The target is YqgQ from Schleiferilactobacillus; the sequence shown may be a single domain of it.

Target sequence, YqgQ: MPGDIKLRNLYDVQQLLEKFGILVHLGKRLWDIELMTIELEHVYTAGLLDAKIYVKARAVLRRERENELRQQPKNHESSEQQHGR

Starting antibody Fv, heavy chain (HC) and light chain (LC), each numbered sequentially from its first residue: VH: EVQLVESGGGLVRPGRSLRLSCTVSGFTFSDDWMSWVRQAPGKGLEWISFILNKANHYTKEYAASVKGRFTISRDDSKNIAYLQMNSLKTEDTAVYYCTRTEERDTGSGALIALDVWGQGTTVTVSS VL: DIQMTQSPSSLSASVGDRVTITCRTSQDVDDELAWYQQKPGKAPKLLIFDASTLQTGVPSRFSGSGSGTVFTLTISSLQPEDFAAYYCQQYDDLRLTFGQGTRLEIK

The predicted pose of the binder on its target:
Amino acid sequence: MPGDIKLRNLYDVQQLLEKFGILVHLGKRLWDIELMTIELEHVYTAGLLDAKIYVKARAVLRRERENELRQQPKNHESSEQQHGR
Amino acid sequence: EVQLVESGGGLVRPGRSLRLSCTVSGFTFSDDWMSWVRQAPGKGLEWISFILNKANHYTKEYAASVKGRFTISRDDSKNIAYLQMNSLKTEDTAVYYCTRTEERDTGSGALIALDVWGQGTTVTVSS
Amino acid sequence: DIQMTQSPSSLSASVGDRVTITCRTSQDVDDELAWYQQKPGKAPKLLIFDASTLQTGVPSRFSGSGSGTVFTLTISSLQPEDFAAYYCQQYDDLRLTFGQGTRLEIK
């Protein structure tokens, strides 16, 4: 099913991690992204995730992190609560 | 300025081996994904292999036509990517390009198009 | 592997013409499709990625469109330097694939 999995945004990666019982809600988008990156790697290195899926999910998290940093070097929290999802 | 320079091409007999090198300058090699693409005389482009960066555990993929015979590798300390080509066949005759994909936050997927290309090195496999 | 079929495989056109090249994929690749230009004796050059986004430095006469399984590259007014081979490439799957190419010739 690698070609059928759509990992396009943060929500899709959240849904992927939830399938492994991982829920990330730290209250700040940047912190959520960073913890999700760590948890995604744990799932992959534990042998629970196909390489194609890991690579796609990681690329989404990296993109979302760079977007978050670029928009608000000092004030990440306020803007993402209004647009995020 | 980003540059990729391939080397190691030449004339070899079928069944022999060659190792191609791709020397990279002008950017942070360790963050990039590296690919090899070949083009047989008068033919189109054929992707051969890639190797991802350390953050992606150096994941490798190969085209079916070369899997089991070719091995891609990289040395981040030297900014070099390699293609070890074993059991060469006449159909492996081609110009071999190295290319890179920046692991970046643009686009909609994990793999992005091949944005920097070298000049190519010619491999001729002939009896 | 995802098969990529370009049409036409070759065409002749004059400077100033509008040209359209089509790429069809054997399965849905969303917008994960790139177009390359290759001049004789040179390495390919990225023109468009994500189906419609122009790479930096590419003239605006080039445009891309499509999603899913059918994509087009359009050159709105051919220039002498545009006579080349053109390739589509999908990157939805880790096993990348190219179309067979389209050769664009003058006259």

Every structure and every effect on binding described here was computed from models; none was measured by experiment.

The first variant carried a single mutation, HC D105P, in CDR-H3. In the starting design, Asp105 packed against Arg63 of the target without a modelled salt bridge. It would seem, on the prediction, that D105P leaves affinity for the target higher, and the variant became the running best. Pro105 kept the packing on target Arg63 and added Ala59. The likely gain was nonpolar contact with that alanine, obtained without giving up any modelled ionic pairing.

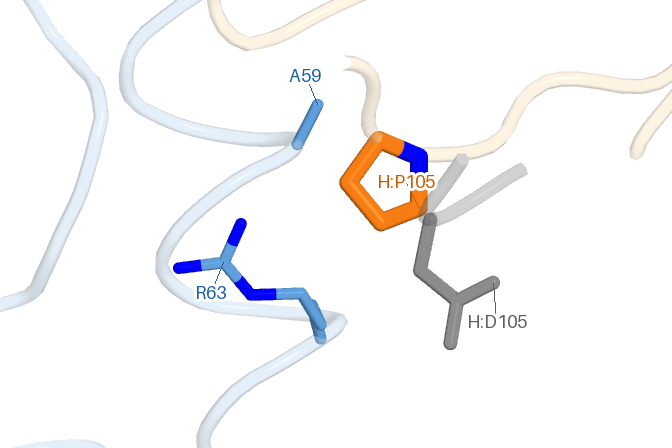
HC D105P near Ala59 and Arg63 of the target, with the old side chain in gray, the new one in orange and the target's residues in blue; the old binder is laid onto the new pose. Throughout, dashed lines are the polar contacts of just the one model drawn; a bond that most other predictions lack is treated as absent in the text.

The next variant joined HC E103P, in CDR-H3, to LC D30I, in CDR-L1. HC Glu103 formed salt bridges with target Arg58 and Arg62, and its backbone hydrogen-bonded to Arg62. LC Asp30 formed a salt bridge with target Lys6. Next to the running best, the E103P/D30I variant was predicted to bind the target worse, and it was set aside. The model did not place either new side chain reliably, so no replacement contacts can be described. Both mutations removed an acid that had faced basic residues, which probably hurt, although the two effects cannot be separated.

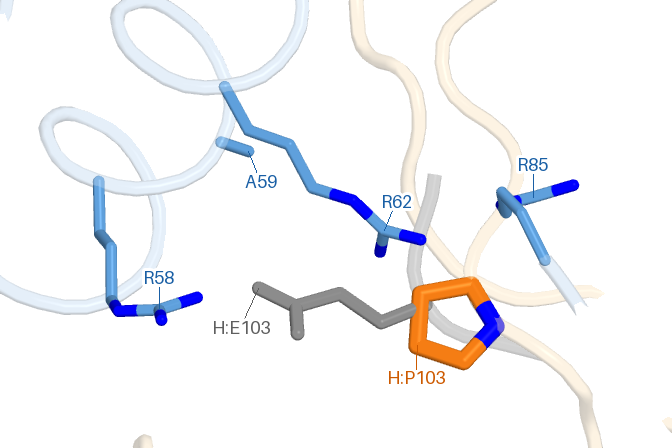
HC E103P near Arg58, Ala59, Arg62 and Arg85 of the target.

HC N56F, in CDR-H2, was then combined with LC D92N, in CDR-L3. HC Asn56 had only marginal contact with target Tyr54, Val55 and Arg58. LC Asp92 made a salt bridge with target Lys56 and a backbone hydrogen bond to the same residue. If N56F/D92N is tested, it should come out ahead of the running best, according to the prediction; it became the new running best. Phe56 packed on target Val55, Arg58 and Ala59, while LC Asn92 kept the backbone hydrogen bond but lost the salt bridge. Nearby, the backbone hydrogen bond of HC Ala55 moved from target Tyr54 to Arg58, HC Trp33 lost its packing on Val55, and HC Glu103 exchanged its salt bridge with Arg58 for packing on Arg62. The larger aromatic surface of Phe56 probably contributed, but the pair was not tested separately.

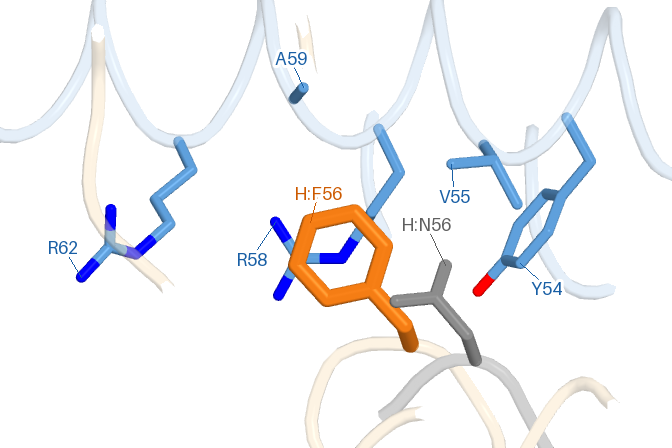
HC N56F near Tyr54, Val55, Arg58, Ala59 and Arg62 of the target.

HC A55E came next, alone, in CDR-H2. Ala55 touched the target through a backbone hydrogen bond to Arg58. For this binder, A55E is predicted to hinder binding, so the running best stood. Glu55 kept the backbone hydrogen bond and added packing and salt bridges with target Arg58 and Arg62. HC Pro105 lost its contacts with target Arg62 and Glu66. On paper the new charge pairing looked favorable, and the contacts do not explain why the prediction went the other way.

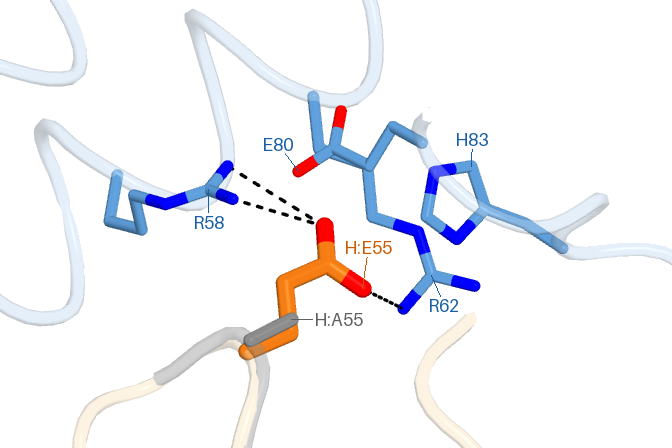
HC A55E near Arg58, Arg62, Glu80 and His83 of the target.

LC L94M altered CDR-L3, where Leu94 packed on target Ala51, Lys52 and Val55. It would seem from the modelling that L94M leaves affinity for the target lower, and the mutation was not kept. Met94 packed on the same three residues, and the only listed loss was HC Pro105's packing on target Arg62. One nonpolar side chain had replaced another of similar size, so the contacts offer no clear reason for the drop.

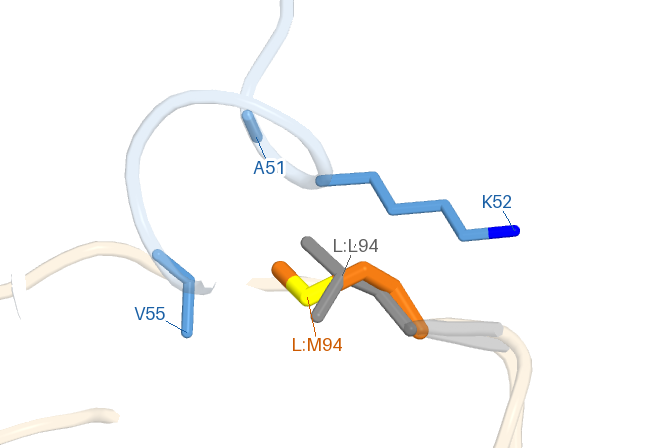
LC L94M near Ala51, Lys52 and Val55 of the target.

HC A55E then returned together with HC G107R, in CDR-H3. Ala55 again supplied its backbone hydrogen bond to target Arg58, and Gly107 had only slight contact with target Arg63. Next to the running best, the A55E/G107R variant was predicted to bind the target worse, and it was dropped. Glu55 regained its salt bridges with target Arg58 and Arg62, while Arg107 touched Arg63 no more firmly than glycine had. A55E alone had already been unfavorable. Arg107 may have added repulsion by bringing positive charge toward Arg63, but its share is unknown.

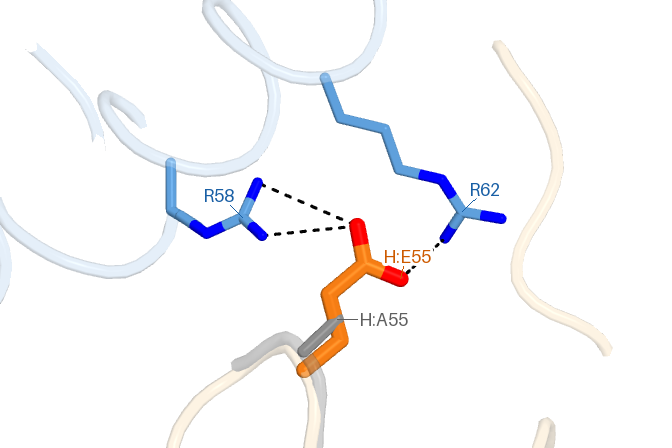
HC A55E, from the A55E/G107R variant, near Arg58 and Arg62 of the target.

Three mutations followed together: HC F56V, LC N92S and LC L94E. HC Phe56 packed on target Val55, Arg58 and Ala59. LC Asn92 made a backbone hydrogen bond to target Lys56, and LC Leu94 packed on Ala51, Lys52 and Val55. If F56V/N92S/L94E is tested, it should come out far behind the running best, by this prediction, and the running best was unchanged. None of the three new side chains could be placed with confidence. Valine offers less surface than phenylalanine, and glutamate puts charge where leucine had met Ala51 and Val55; either change could have contributed to the large loss.

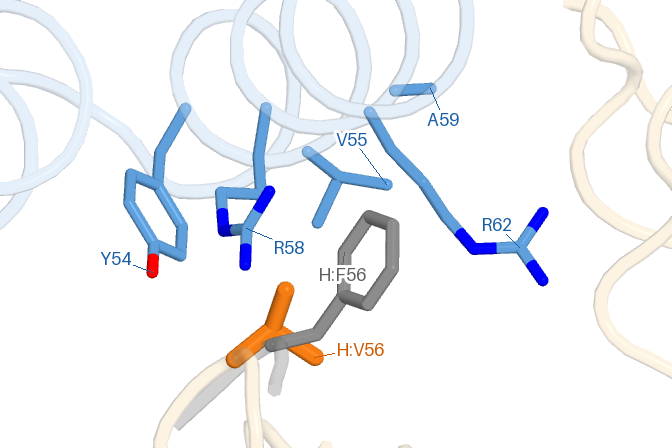
HC F56V near Tyr54, Val55, Arg58, Ala59 and Arg62 of the target, with the variant laid onto the earlier design's pose.

HC H57D was a single mutation in CDR-H2. His57 hydrogen-bonded to target Glu41 and packed on Glu41, Tyr44, Thr45 and Tyr54. For this binder, H57D is predicted to hinder binding severely, and it was rejected. Asp57 gained a hydrogen bond to target Tyr54 but lay close to Glu41, which carries the same charge. HC Thr59 also lost its hydrogen bond to target Tyr44, and HC Pro105 its packing on Arg62. Repulsion between the two acids is the most direct explanation.

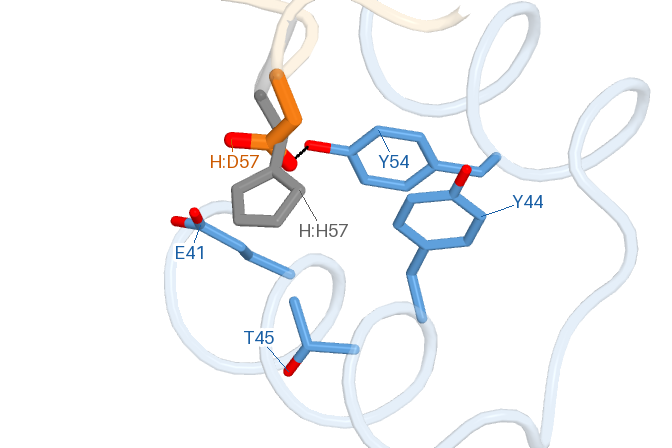
HC H57D near Glu41, Tyr44, Thr45 and Tyr54 of the target.

Another triple variant combined HC F56N, which restored the starting residue, with LC E32M, in CDR-L1, and LC N92Y. HC Phe56 packed on target Val55, Arg58 and Ala59; LC Glu32 formed a salt bridge with target Lys56; and LC Asn92 hydrogen-bonded to Lys56 through its backbone. It would seem, as predicted, that F56N/E32M/N92Y leaves affinity for the target lower, so Phe56 and its companions were retained. Asn56 packed only on target Val55, Met32 had no steady target contact, and Tyr92 preserved the backbone hydrogen bond. HC Trp33 regained packing on Val55 and HC Glu103 its salt bridge with Arg58, evidently without compensating. Lost aromatic packing and a lost salt bridge are both plausible causes.

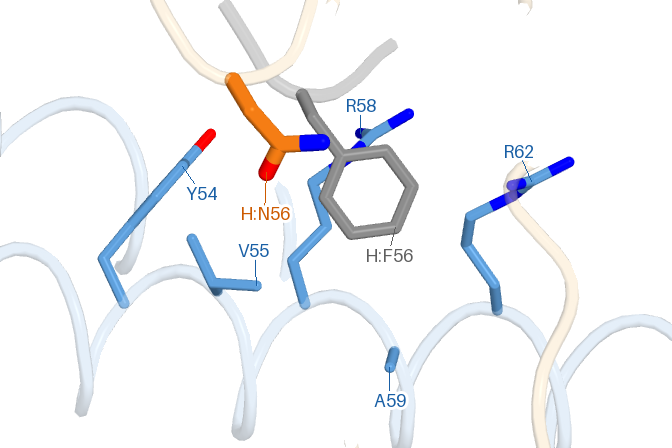
HC F56N near Tyr54, Val55, Arg58, Ala59 and Arg62 of the target.

HC E103W and HC T106E, both in CDR-H3, were tried with LC D93E, in CDR-L3. HC Glu103 packed on target Arg62 and formed a salt bridge with it. HC Thr106 touched target Arg63 only lightly, as LC Asp93 did Lys52. Next to the running best, the E103W/T106E/D93E variant was predicted to bind the target worse, and it went no further. Trp103 packed on target Arg62, Arg63 and Glu66, and Glu106 made no steady contact. LC Glu93 packed on Lys52 and formed a salt bridge with it. Broader aromatic packing probably did not repay the loss of Glu103's charge, though the mutations were not separated.

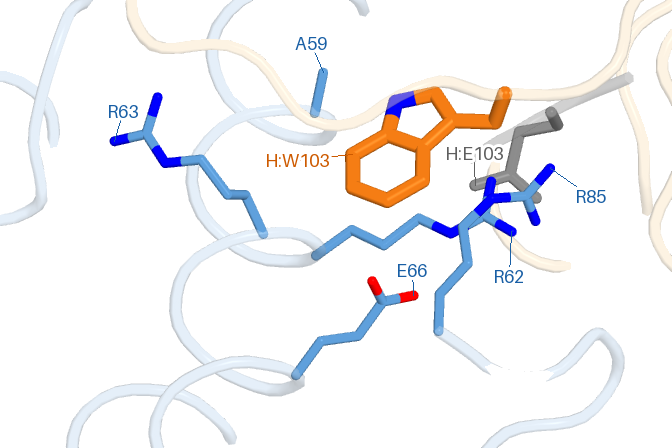
HC E103W near Ala59, Arg62, Arg63, Glu66 and Arg85 of the target.

HC A55E appeared again, now with HC T106P. Ala55 held its backbone hydrogen bond to target Arg58, and Thr106 lay at the edge of Arg63. If A55E/T106P is tested, it should come out behind the running best, the model suggests, and neither mutation was adopted. Glu55 packed on target Arg58 and Arg62 but formed a salt bridge only with Arg58. Pro106 made slight contact with Arg63, Glu66 and Arg70. HC Ala110 gained packing on Lys56, while HC Pro105 lost its contacts with Arg62, Arg63 and Glu66. The contribution of T106P remains unresolved.

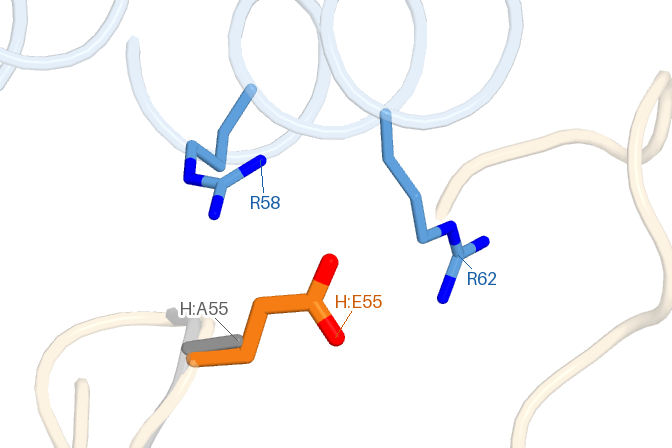
HC A55E, from the A55E/T106P variant, near Arg58 and Arg62 of the target.

HC R104N tested a neighboring CDR-H3 position, where Arg104 only grazed target Arg62. For this binder, R104N is predicted to be about binding-neutral; the running best kept its arginine. Asn104 had no steady target contact. HC Thr59's hydrogen bond to target Tyr44 and HC Pro105's packing on Arg62 and Arg63 also disappeared. Arg104 and Arg62 carry the same charge, so little attraction was probably at stake there.

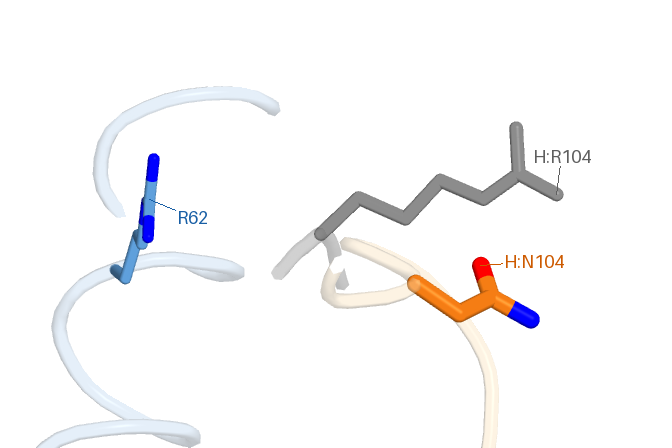
HC R104N near Arg62 of the target.

HC E103Y returned to position 103 as a single mutation. Glu103 packed on target Arg62 and formed a salt bridge with it. It would seem from the prediction that E103Y leaves affinity for the target lower, and glutamate was kept. Tyr103 still packed on Arg62, but without the salt bridge. HC Thr59 lost its hydrogen bond to Tyr44, and HC Pro105 its packing on Arg62 and Glu66. An uncharged aromatic ring probably could not replace the acid's attraction to arginine.

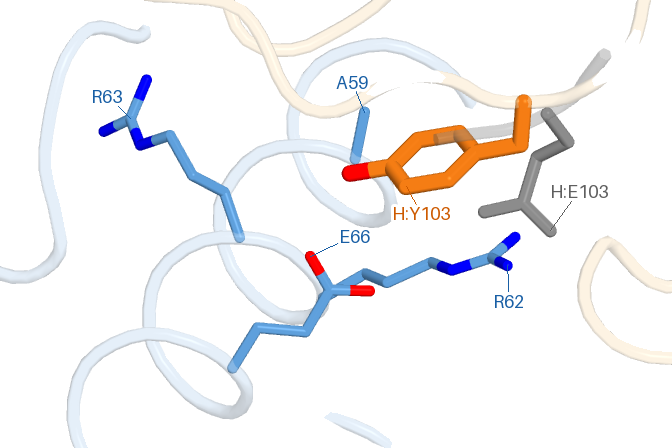
HC E103Y near Ala59, Arg62, Arg63 and Glu66 of the target.

The following variant combined HC D32S, in CDR-H1, with HC H57S and LC D93E. HC Asp32 had no steady target contact. HC His57 hydrogen-bonded to target Glu41 and packed on Glu41, Tyr44, Thr45 and Tyr54, while LC Asp93 only brushed Lys52. Next to the running best, the D32S/H57S/D93E variant was predicted to bind the target better, and it became the new running best. Ser57 hydrogen-bonded to target Glu41 and Tyr54 and packed on Tyr44 and Tyr54; Ser32 still made no steady contact. LC Glu93 packed on Lys52 and formed a salt bridge with it. These gains accompanied the loss of LC Glu32's salt bridge with Lys56 and of HC Pro105's packing on Arg62 and Glu66. The new acid–lysine pairing may have helped, but no single mutation can be credited.

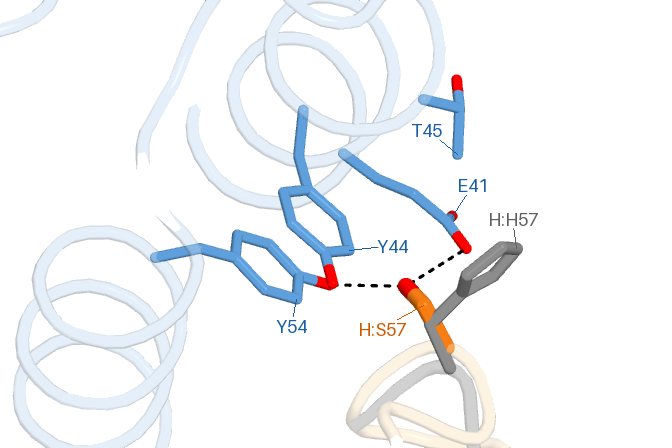
HC H57S near Glu41, Tyr44, Thr45 and Tyr54 of the target.

HC F56Y and HC S57R were then joined to LC N92Y. HC Phe56 packed on target Val55, Arg58, Ala59 and Arg62. HC Ser57 hydrogen-bonded to Glu41 and Tyr54 and packed on Tyr44 and Tyr54, and LC Asn92 made a backbone hydrogen bond to Lys52. If F56Y/S57R/N92Y is tested, it should come out far behind the running best, on this prediction, and all three mutations were discarded. Tyr56 packed only on target Val55 and Arg58. Arg57 formed a salt bridge with Glu41 and packed on Glu41, Tyr44 and Thr45, while LC Tyr92 kept only slight contact with Lys56. HC Ala55's backbone gained a hydrogen bond to Tyr54. The new salt bridge evidently did not offset the other changes, whose separate costs are unknown.

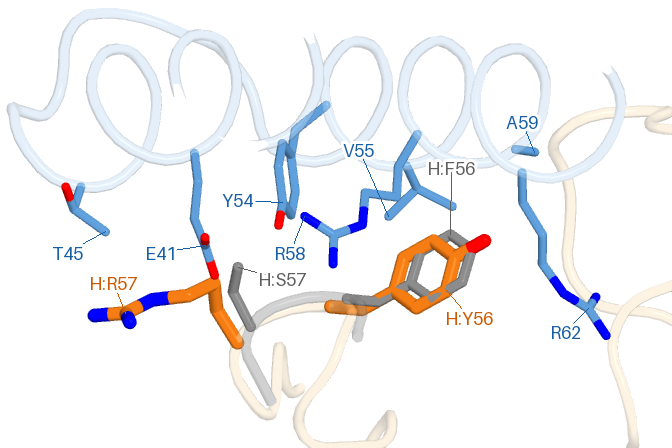
HC F56Y and S57R near Glu41, Thr45, Tyr54, Val55, Arg58, Ala59 and Arg62 of the target.

The overall best was therefore the D32S/H57S/D93E variant, which also carried HC D105P, HC N56F and LC D92N from earlier rounds. It was predicted to bind far better than the starting antibody, with moderate confidence in its modelled interface.

Final antibody Fv, HC and LC: VH: EVQLVESGGGLVRPGRSLRLSCTVSGFTFSDSWMSWVRQAPGKGLEWISFILNKAFSYTKEYAASVKGRFTISRDDSKNIAYLQMNSLKTEDTAVYYCTRTEERPTGSGALIALDVWGQGTTVTVSS VL: DIQMTQSPSSLSASVGDRVTITCRTSQDVDDELAWYQQKPGKAPKLLIFDASTLQTGVPSRFSGSGSGTVFTLTISSLQPEDFAAYYCQQYNELRLTFGQGTRLEIK

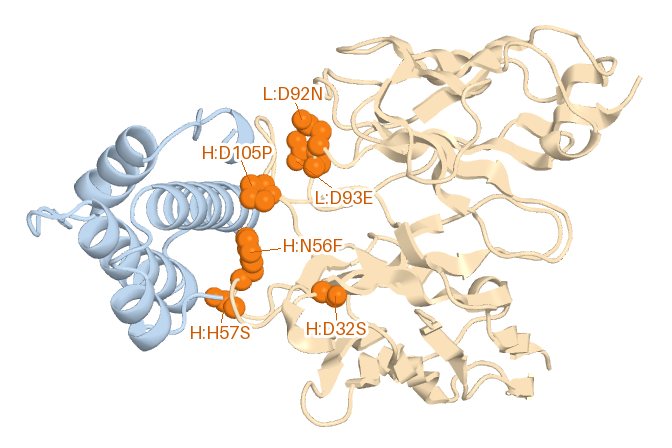
The whole final complex, with the target in pale blue, the binder in pale orange and the side chains that differ from the start as orange spheres.

The predictions favor a binder that matches both the nonpolar and the charged parts of this helical surface. At HC position 56, they favor a large aromatic side chain, best represented by phenylalanine, against target Val55, Arg58 and Ala59. Asparagine, valine and tyrosine all appeared in weaker variants, though always with other mutations. At HC position 105, proline was favored on its own, beside Ala59 and Arg63.

HC position 103 calls for an acid facing target Arg62. Replacing Glu103 with tyrosine alone was unfavorable, and the proline and tryptophan combinations agreed. LC Glu93 offers a similar pairing with target Lys52, but it occurred in both a stronger and a weaker variant, so its own value is uncertain.

Near target Glu41, HC position 57 should not carry an acid: aspartate alone was strongly unfavorable. A small, neutral, polar serine belonged to the best design, whereas arginine belonged to a much weaker one despite its salt bridge. HC position 55 is best left as alanine, since glutamate was unfavorable alone and in both combinations, even with arginines in reach. LC position 94 favors leucine over methionine, and the combination containing glutamate there fared much worse. LC Asn92 is a reasonable choice, supported only by combined mutations, while HC position 104 appears tolerant. The broader caution is to avoid placing like charges together, and not to assume that an added salt bridge will improve predicted binding.